Sequence changes in a nanobody modeled against a UPF0235 protein

The target is KDB31_10990, a UPF0235 family protein from Acidimicrobiales. The site is a patch of beta strands bordered by loops and helices, and the binder is a 118-residue nanobody. The structures here are models, so every effect on binding is computed, not measured.

Target sequence: MSEAVWAQQTDRGWVLRIRVQPSAGRSKVVGEHGGALKVRVAAPANEGKANAELVRFLAKTLGVSRGSVELVSGERSRDKAVAVQCDADAIQGLASDLRGR

Starting nanobody: QVQLVESGGGLVQAGGSLRLSCAASGSTFSSYNMGWYRQAPGKERELVAAIMKIGGITYYADSVKGRFTISRDNAKNTVYLQMNSLKPEDTAVYYCAARRSSTSEDYWGQGTQVTVSS

Modelled complex:
């Protein structure tokens, strides 16, 4: 059972609700906000560069290949839906880390 | 390039069902994320359902969850939208879209009208 409001389990993977924060520093998961996972992205807020960096970063964070992560919606929005093919353990581990901080 | 042709729209009574089809021509159909969008008069186009190239992960807008089902048939290069329990507020032009990656432009079909009468 997932306790993370930002992650919806599907038959074949997960859809994550992401709120993107532009940053000059490193990309980082910064917390949960408004039912979304808040992610700092080291790229301009617009254009394909920010979307590409978000995909790269989420793949690394969840321990999956970049090909396992795809943007579903929100290409030009800070509020994004992202599809991920990963184990529930990866989602649950990230959620537990955020809460145990 | 990919070309998309929608079909299956029409007039239906509330509570009824329709199945939309989107035939894709061109190579590498399996390389695309596929989606159905709709646009009602005076409203912005909205994503209704998507079927992703990764694992076949599906996404549905809250307004259609449990009523609509997206699927794909790779042998026919076709994506479907099964629409059940239709409501008058589902009335719109429905568009099929394809995108190769998160940074790519969408390819769009011409649209098919769905009208749900009460």

Residues are numbered sequentially along each chain, with no antibody numbering scheme. The target's strands supply E70, L71, V72 and A83, its loops supply R12, E75 and Q85, and N51, A52 and V55 lie on a neighboring helix. The nanobody reaches the site with N33 in CDR1, a run of CDR2 residues from M52 to Y59, and R99, S102 and T103 in CDR3. Each variant is made from, and compared with, the best design so far, called the template.

The first variant, N33K, is strongly disfavored by the calculation. In the template, this CDR1 asparagine hydrogen bonds to target E70. Lysine might seem a natural partner for glutamate, but the model no longer places the nanobody with confidence. Binder K53 already forms a salt bridge with E70, so a second long, positive side chain may crowd the spot.

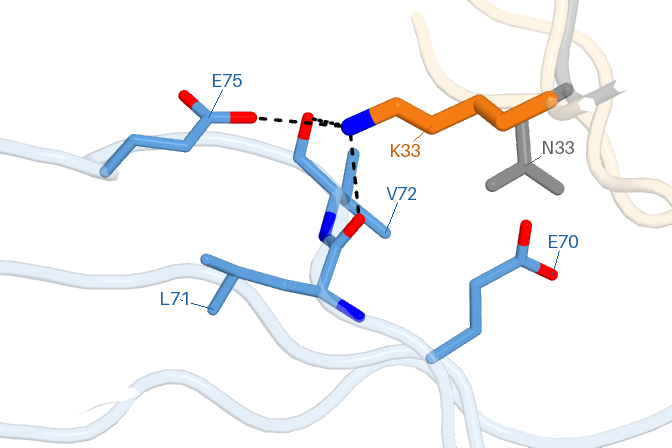
N33K beside target E70, L71, V72 and E75, with the old side chain in gray, the new one in orange and target residues in blue. In every panel, a dashed line is a polar contact in that particular model; the discussion ignores those that don't recur across predictions.

With G55F and R99D together, predicted binding is much weaker. Binder G55 only grazes target R12 and Q85, while R99 packs against target E75 and forms a salt bridge with it. The variant has no reliable docked structure. Aspartate would put like charges together, and phenylalanine adds bulk to CDR2 where there was no side chain. Either could be responsible.

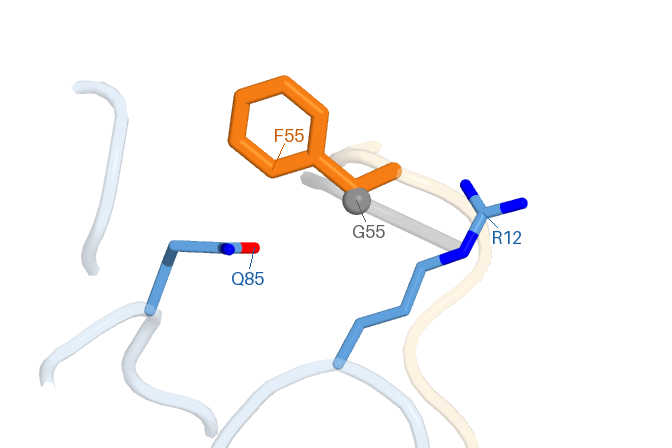
G55F with target R12 and Q85.

G56D comes out ahead in the prediction and becomes the template. Like the glycine before it, this CDR2 aspartate only brushes target R12, while nearby binder I54 gains packing against target Q85. A negative charge near arginine is plausibly helpful, but no salt bridge appears, so the contacts explain little of the gain.

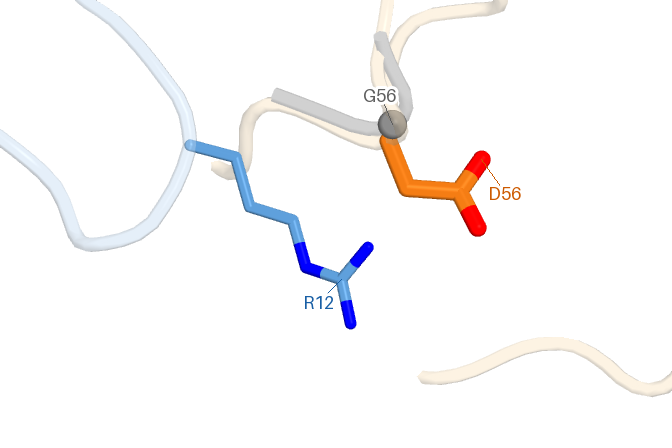
G56D with target R12.

Predicted affinity decreases sharply for Y59G with R99Q. In the template, binder Y59 rests on target V72, and R99 both pairs with target E75 and hydrogen bonds to the backbone of L71. Glycine removes the aromatic ring, glutamine removes the charge, and the model finds no convincing arrangement. The cost cannot be divided between the two.

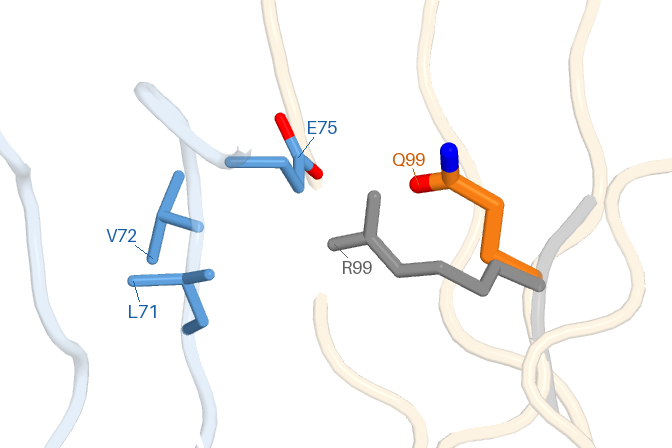
R99Q near target L71, V72 and E75, with the variant laid onto the earlier design's pose.

The pairing of I54H and D56Y falls far behind in the prediction. Binder I54 lies across target S68, V69, E70, A83, V84 and Q85, while D56 sits at the fringe near R12. With rings at both positions, the placement becomes uncertain. A flat, polar histidine may fit poorly where the branched isoleucine sat, though the tyrosine could also contribute.

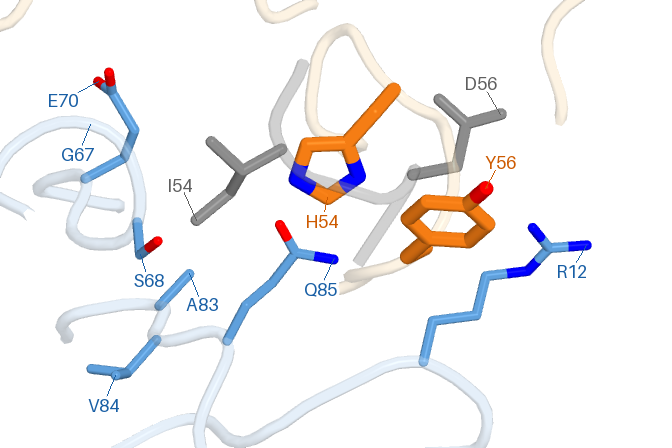
I54H and D56Y near target R12, S68, E70, A83 and Q85, with the variant laid onto the earlier design's pose.

On its own, I54Y is heavily disfavored by the calculation. Isoleucine's broad contact with the target strands gives way to a complex that cannot be modeled with confidence. This time the loss belongs to position 54 alone, which suggests too little room there for a large ring.

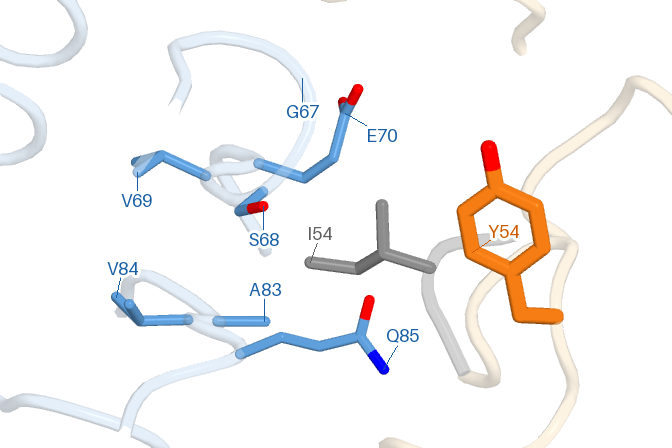
I54Y near target S68, V69, E70, A83 and Q85, with the variant laid onto the earlier design's pose.

For I54V with G55A, predicted binding is stronger, and both mutations are carried forward. The shorter valine touches only target S68 and E70. The new alanine methyl packs on target Q85, which glycine hardly reached, and binder M52 gains contact with target A83. Trimming one side chain while extending its neighbor may let CDR2 settle more comfortably, though neither mutation is tested separately.

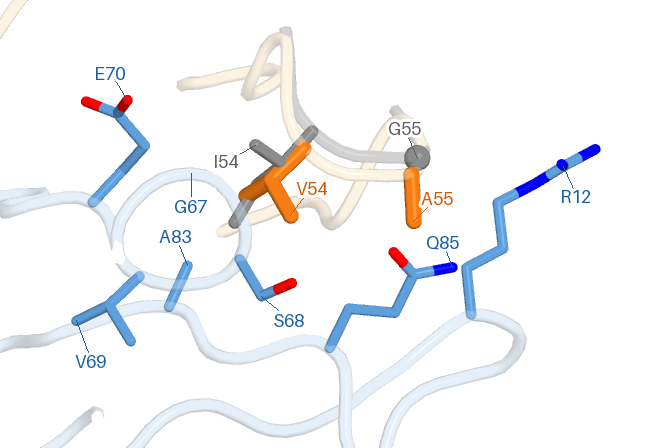
I54V and G55A with target R12, S68, E70, A83 and Q85.

Next come A55N and S102Y, and predicted affinity increases. Binder N55 keeps alanine's contact with target Q85 and adds packing and hydrogen bonds to R12, involving the backbones of both residues. In CDR3, serine packed only on target L71. Tyrosine also covers N51, A52 and V55 on the target helix, packs on E70 and hydrogen bonds to it through its own backbone.

Elsewhere, binder M52 gains packing on target E70 as K53 and V54 lose theirs, and binder L47 leaves target V72. An amide suits the polar R12 loop and a ring suits the largely nonpolar surface between helix and strand, so both mutations may contribute. This variant is the new template.

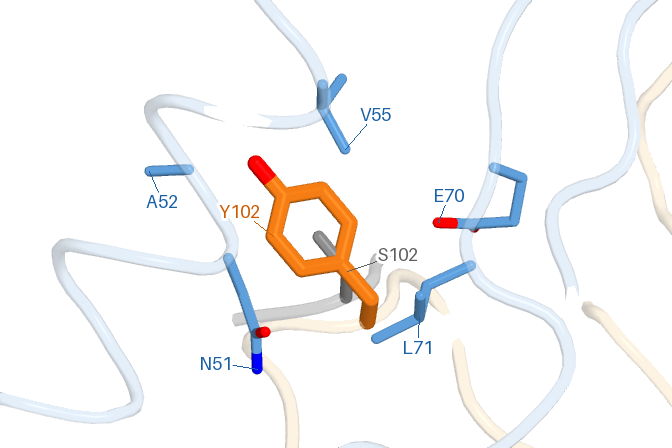
S102Y with target N51, A52, V55, E70 and L71.

R100P leaves predicted binding about the same. Neither arginine nor proline at this CDR3 position makes a lasting contact with the target, which may be why so different a side chain is tolerated. The template keeps R100.

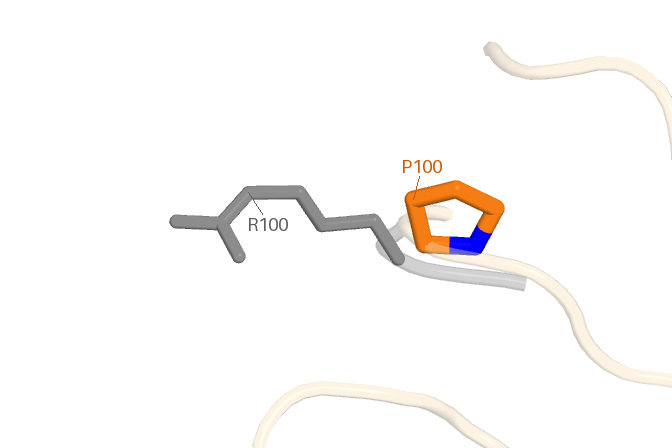
R100P, with no target residue close enough to be drawn.

The calculation strongly disfavors A50S with Y102I. Binder A50, at the start of CDR2, lies just within reach of target V72, whereas Y102 spans the helix and strand. The variant yields no dependable pose. Losing the ring is a plausible cause, but a new hydroxyl near a hydrophobic valine could also hurt.

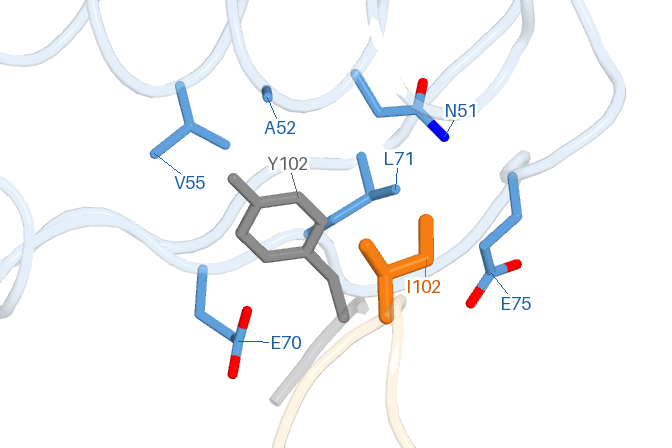
Y102I near target N51, A52, V55, E70 and L71, with the variant laid onto the earlier design's pose.

Combining M52F and Y102W makes predicted binding far weaker. Binder M52 lies over target E70, V72 and A83, and Y102 meets E70 as well. After the swap, the docking is unresolved. Rigid phenylalanine may not follow the strand surface as flexible methionine does, and tryptophan may be too wide for tyrosine's place. An aromatic residue at 102 is not enough to preserve this variant.

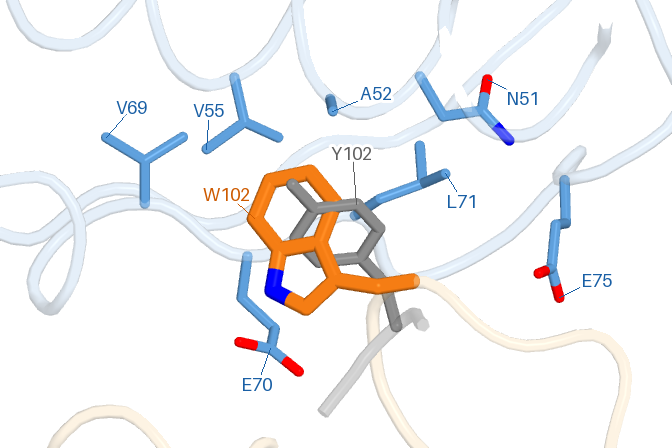
Y102W with target N51, A52, V55, E70 and L71.

D56G with Y102S comes out far behind in the prediction. Binder D56 packs on target R12 in the current template, and glycine scarcely touches it. Serine at 102 hydrogen bonds to target E70 and the L71 backbone and still packs on L71, but gives up the helix. Binder L47 and T103 pick up contacts with target V72 and A52, respectively, while binder N33, N55 and I57 each lose an interaction and D106 approaches the like-charged target E75. Serine's hydrogen bonds apparently cannot offset these combined changes.

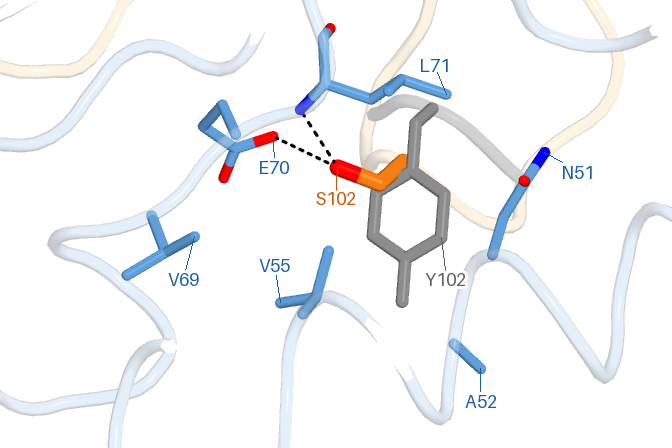
Y102S with target N51, A52, V55, E70 and L71.

With D56S and Y102I, predicted affinity decreases greatly. Serine still packs on target R12, though without a charge. Isoleucine holds target N51, A52, V55 and L71 but loses both the packing and the backbone hydrogen bond to E70. Binder K53 and V54 regain packing on E70, while M52 loses it and target A83. Reaching the helix may be insufficient without tyrosine's hold on E70, although the missing aspartate could matter too.

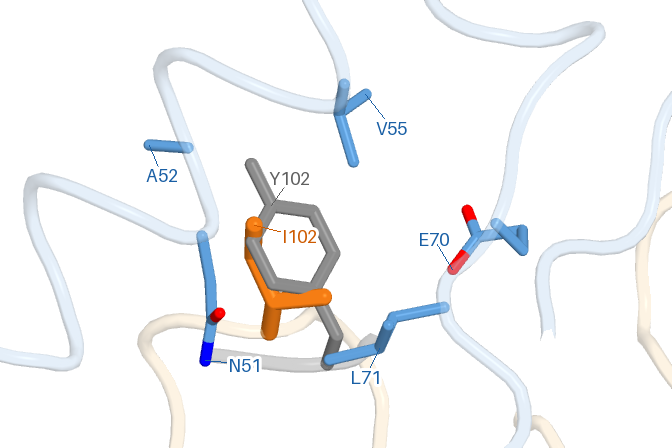
Y102I with target N51, A52, V55, E70 and L71.

Predicted binding is also much weaker for N55G with Y102S. Glycine gives up the hydrogen bonds to target R12 and makes only glancing contact there and at Q85, and serine is left packing on target L71 alone. Binder V54 gains packing on target E70, but N33 and M52 lose it. Both ends of the interface thin out at once, which probably accounts for the drop.

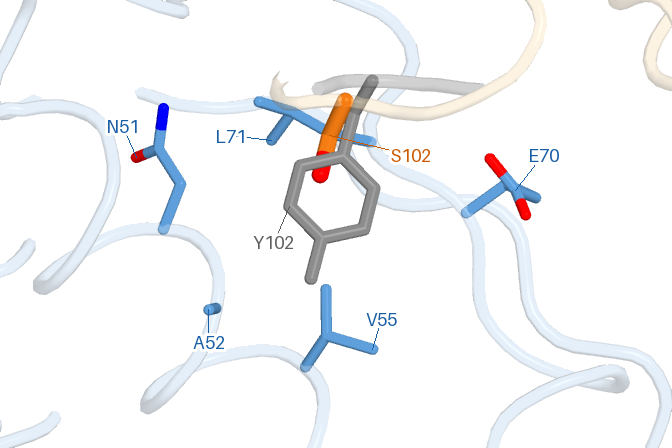
Y102S with target N51, A52, V55, E70 and L71.

V54I with N55A is disfavored by the calculation, though less severely. Isoleucine trades valine's contact with target S68 for V69, E70, A83 and V84, while alanine keeps target Q85 and loses R12. Binder Y59 gains target A81, and M52 loses A83. With Y102 still in place, the result suggests that wider packing at 54 does not replace asparagine's hydrogen bonds at 55.

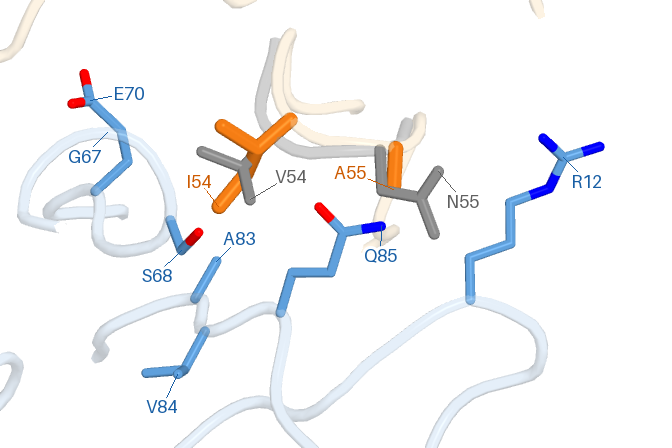
V54I and N55A with target R12, S68, E70, A83, V84 and Q85.

N55V with T58I falls well behind in the prediction, by a large margin. Valine still packs on target R12 and Q85, but the hydrogen bonds to R12 disappear, and binder M52 loses target A83. Position 58 only skims target T10 and V15 with either side chain. The contacts point toward the loss of asparagine, though an effect of I58 on the shape of CDR2 cannot be excluded.

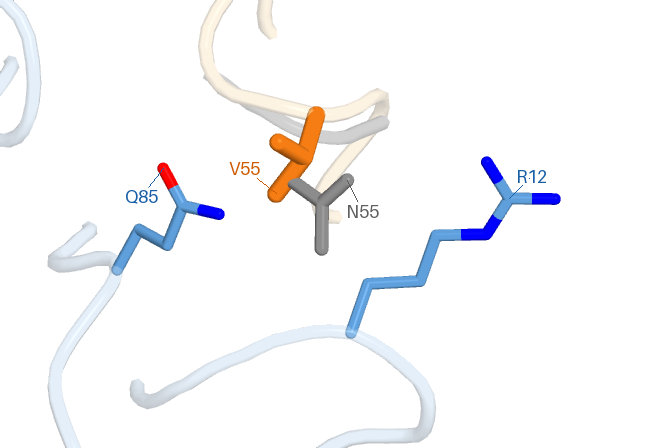
N55V with target R12 and Q85.

The best design overall is the template established by A55N and S102Y. Relative to the start it carries I54V, G55N, G56D and S102Y. Its predicted binding is far stronger, and its interface is modeled with confidence.

Final nanobody: QVQLVESGGGLVQAGGSLRLSCAASGSTFSSYNMGWYRQAPGKERELVAAIMKVNDITYYADSVKGRFTISRDNAKNTVYLQMNSLKPEDTAVYYCAARRSYTSEDYWGQGTQVTVSS

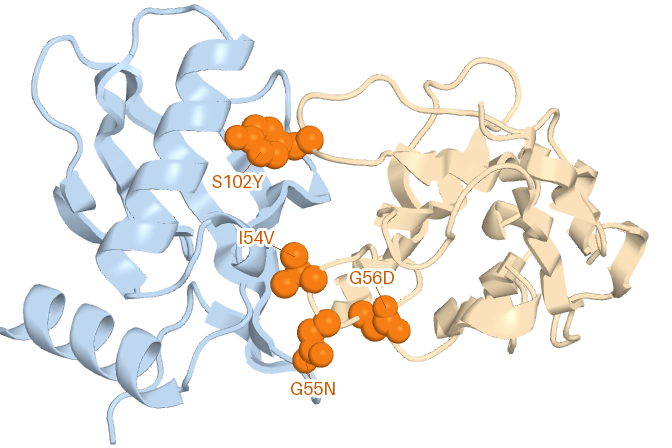
The whole final complex, with the target in pale blue, the binder in pale orange and side chains that differ from the start as orange spheres.

The predictions favor a binder that holds the target's R12 loop on one side, covers its helix on the other and surrounds E70 in between. At the loop, they favor hydrogen-bonding asparagine at binder position 55, aspartate at 56 and isoleucine at 57, which packs on target R12, G13, A83 and V84. At the helix, they favor tyrosine at 102, which bridges to E70 and L71. Across the strands, the favored design has a short polar N33, a flexible M52, a compact V54 and an aromatic Y59, with positive K53 and R99 paired to target E70 and E75.

The clearest things to avoid are lysine at 33 and a large ring at 54, each disfavored on its own. Variants that replace N55, R99 or Y102 also fall behind in the predictions, though always with a second mutation that may share the cost. Position 100, which makes no steady contact, appears to tolerate change.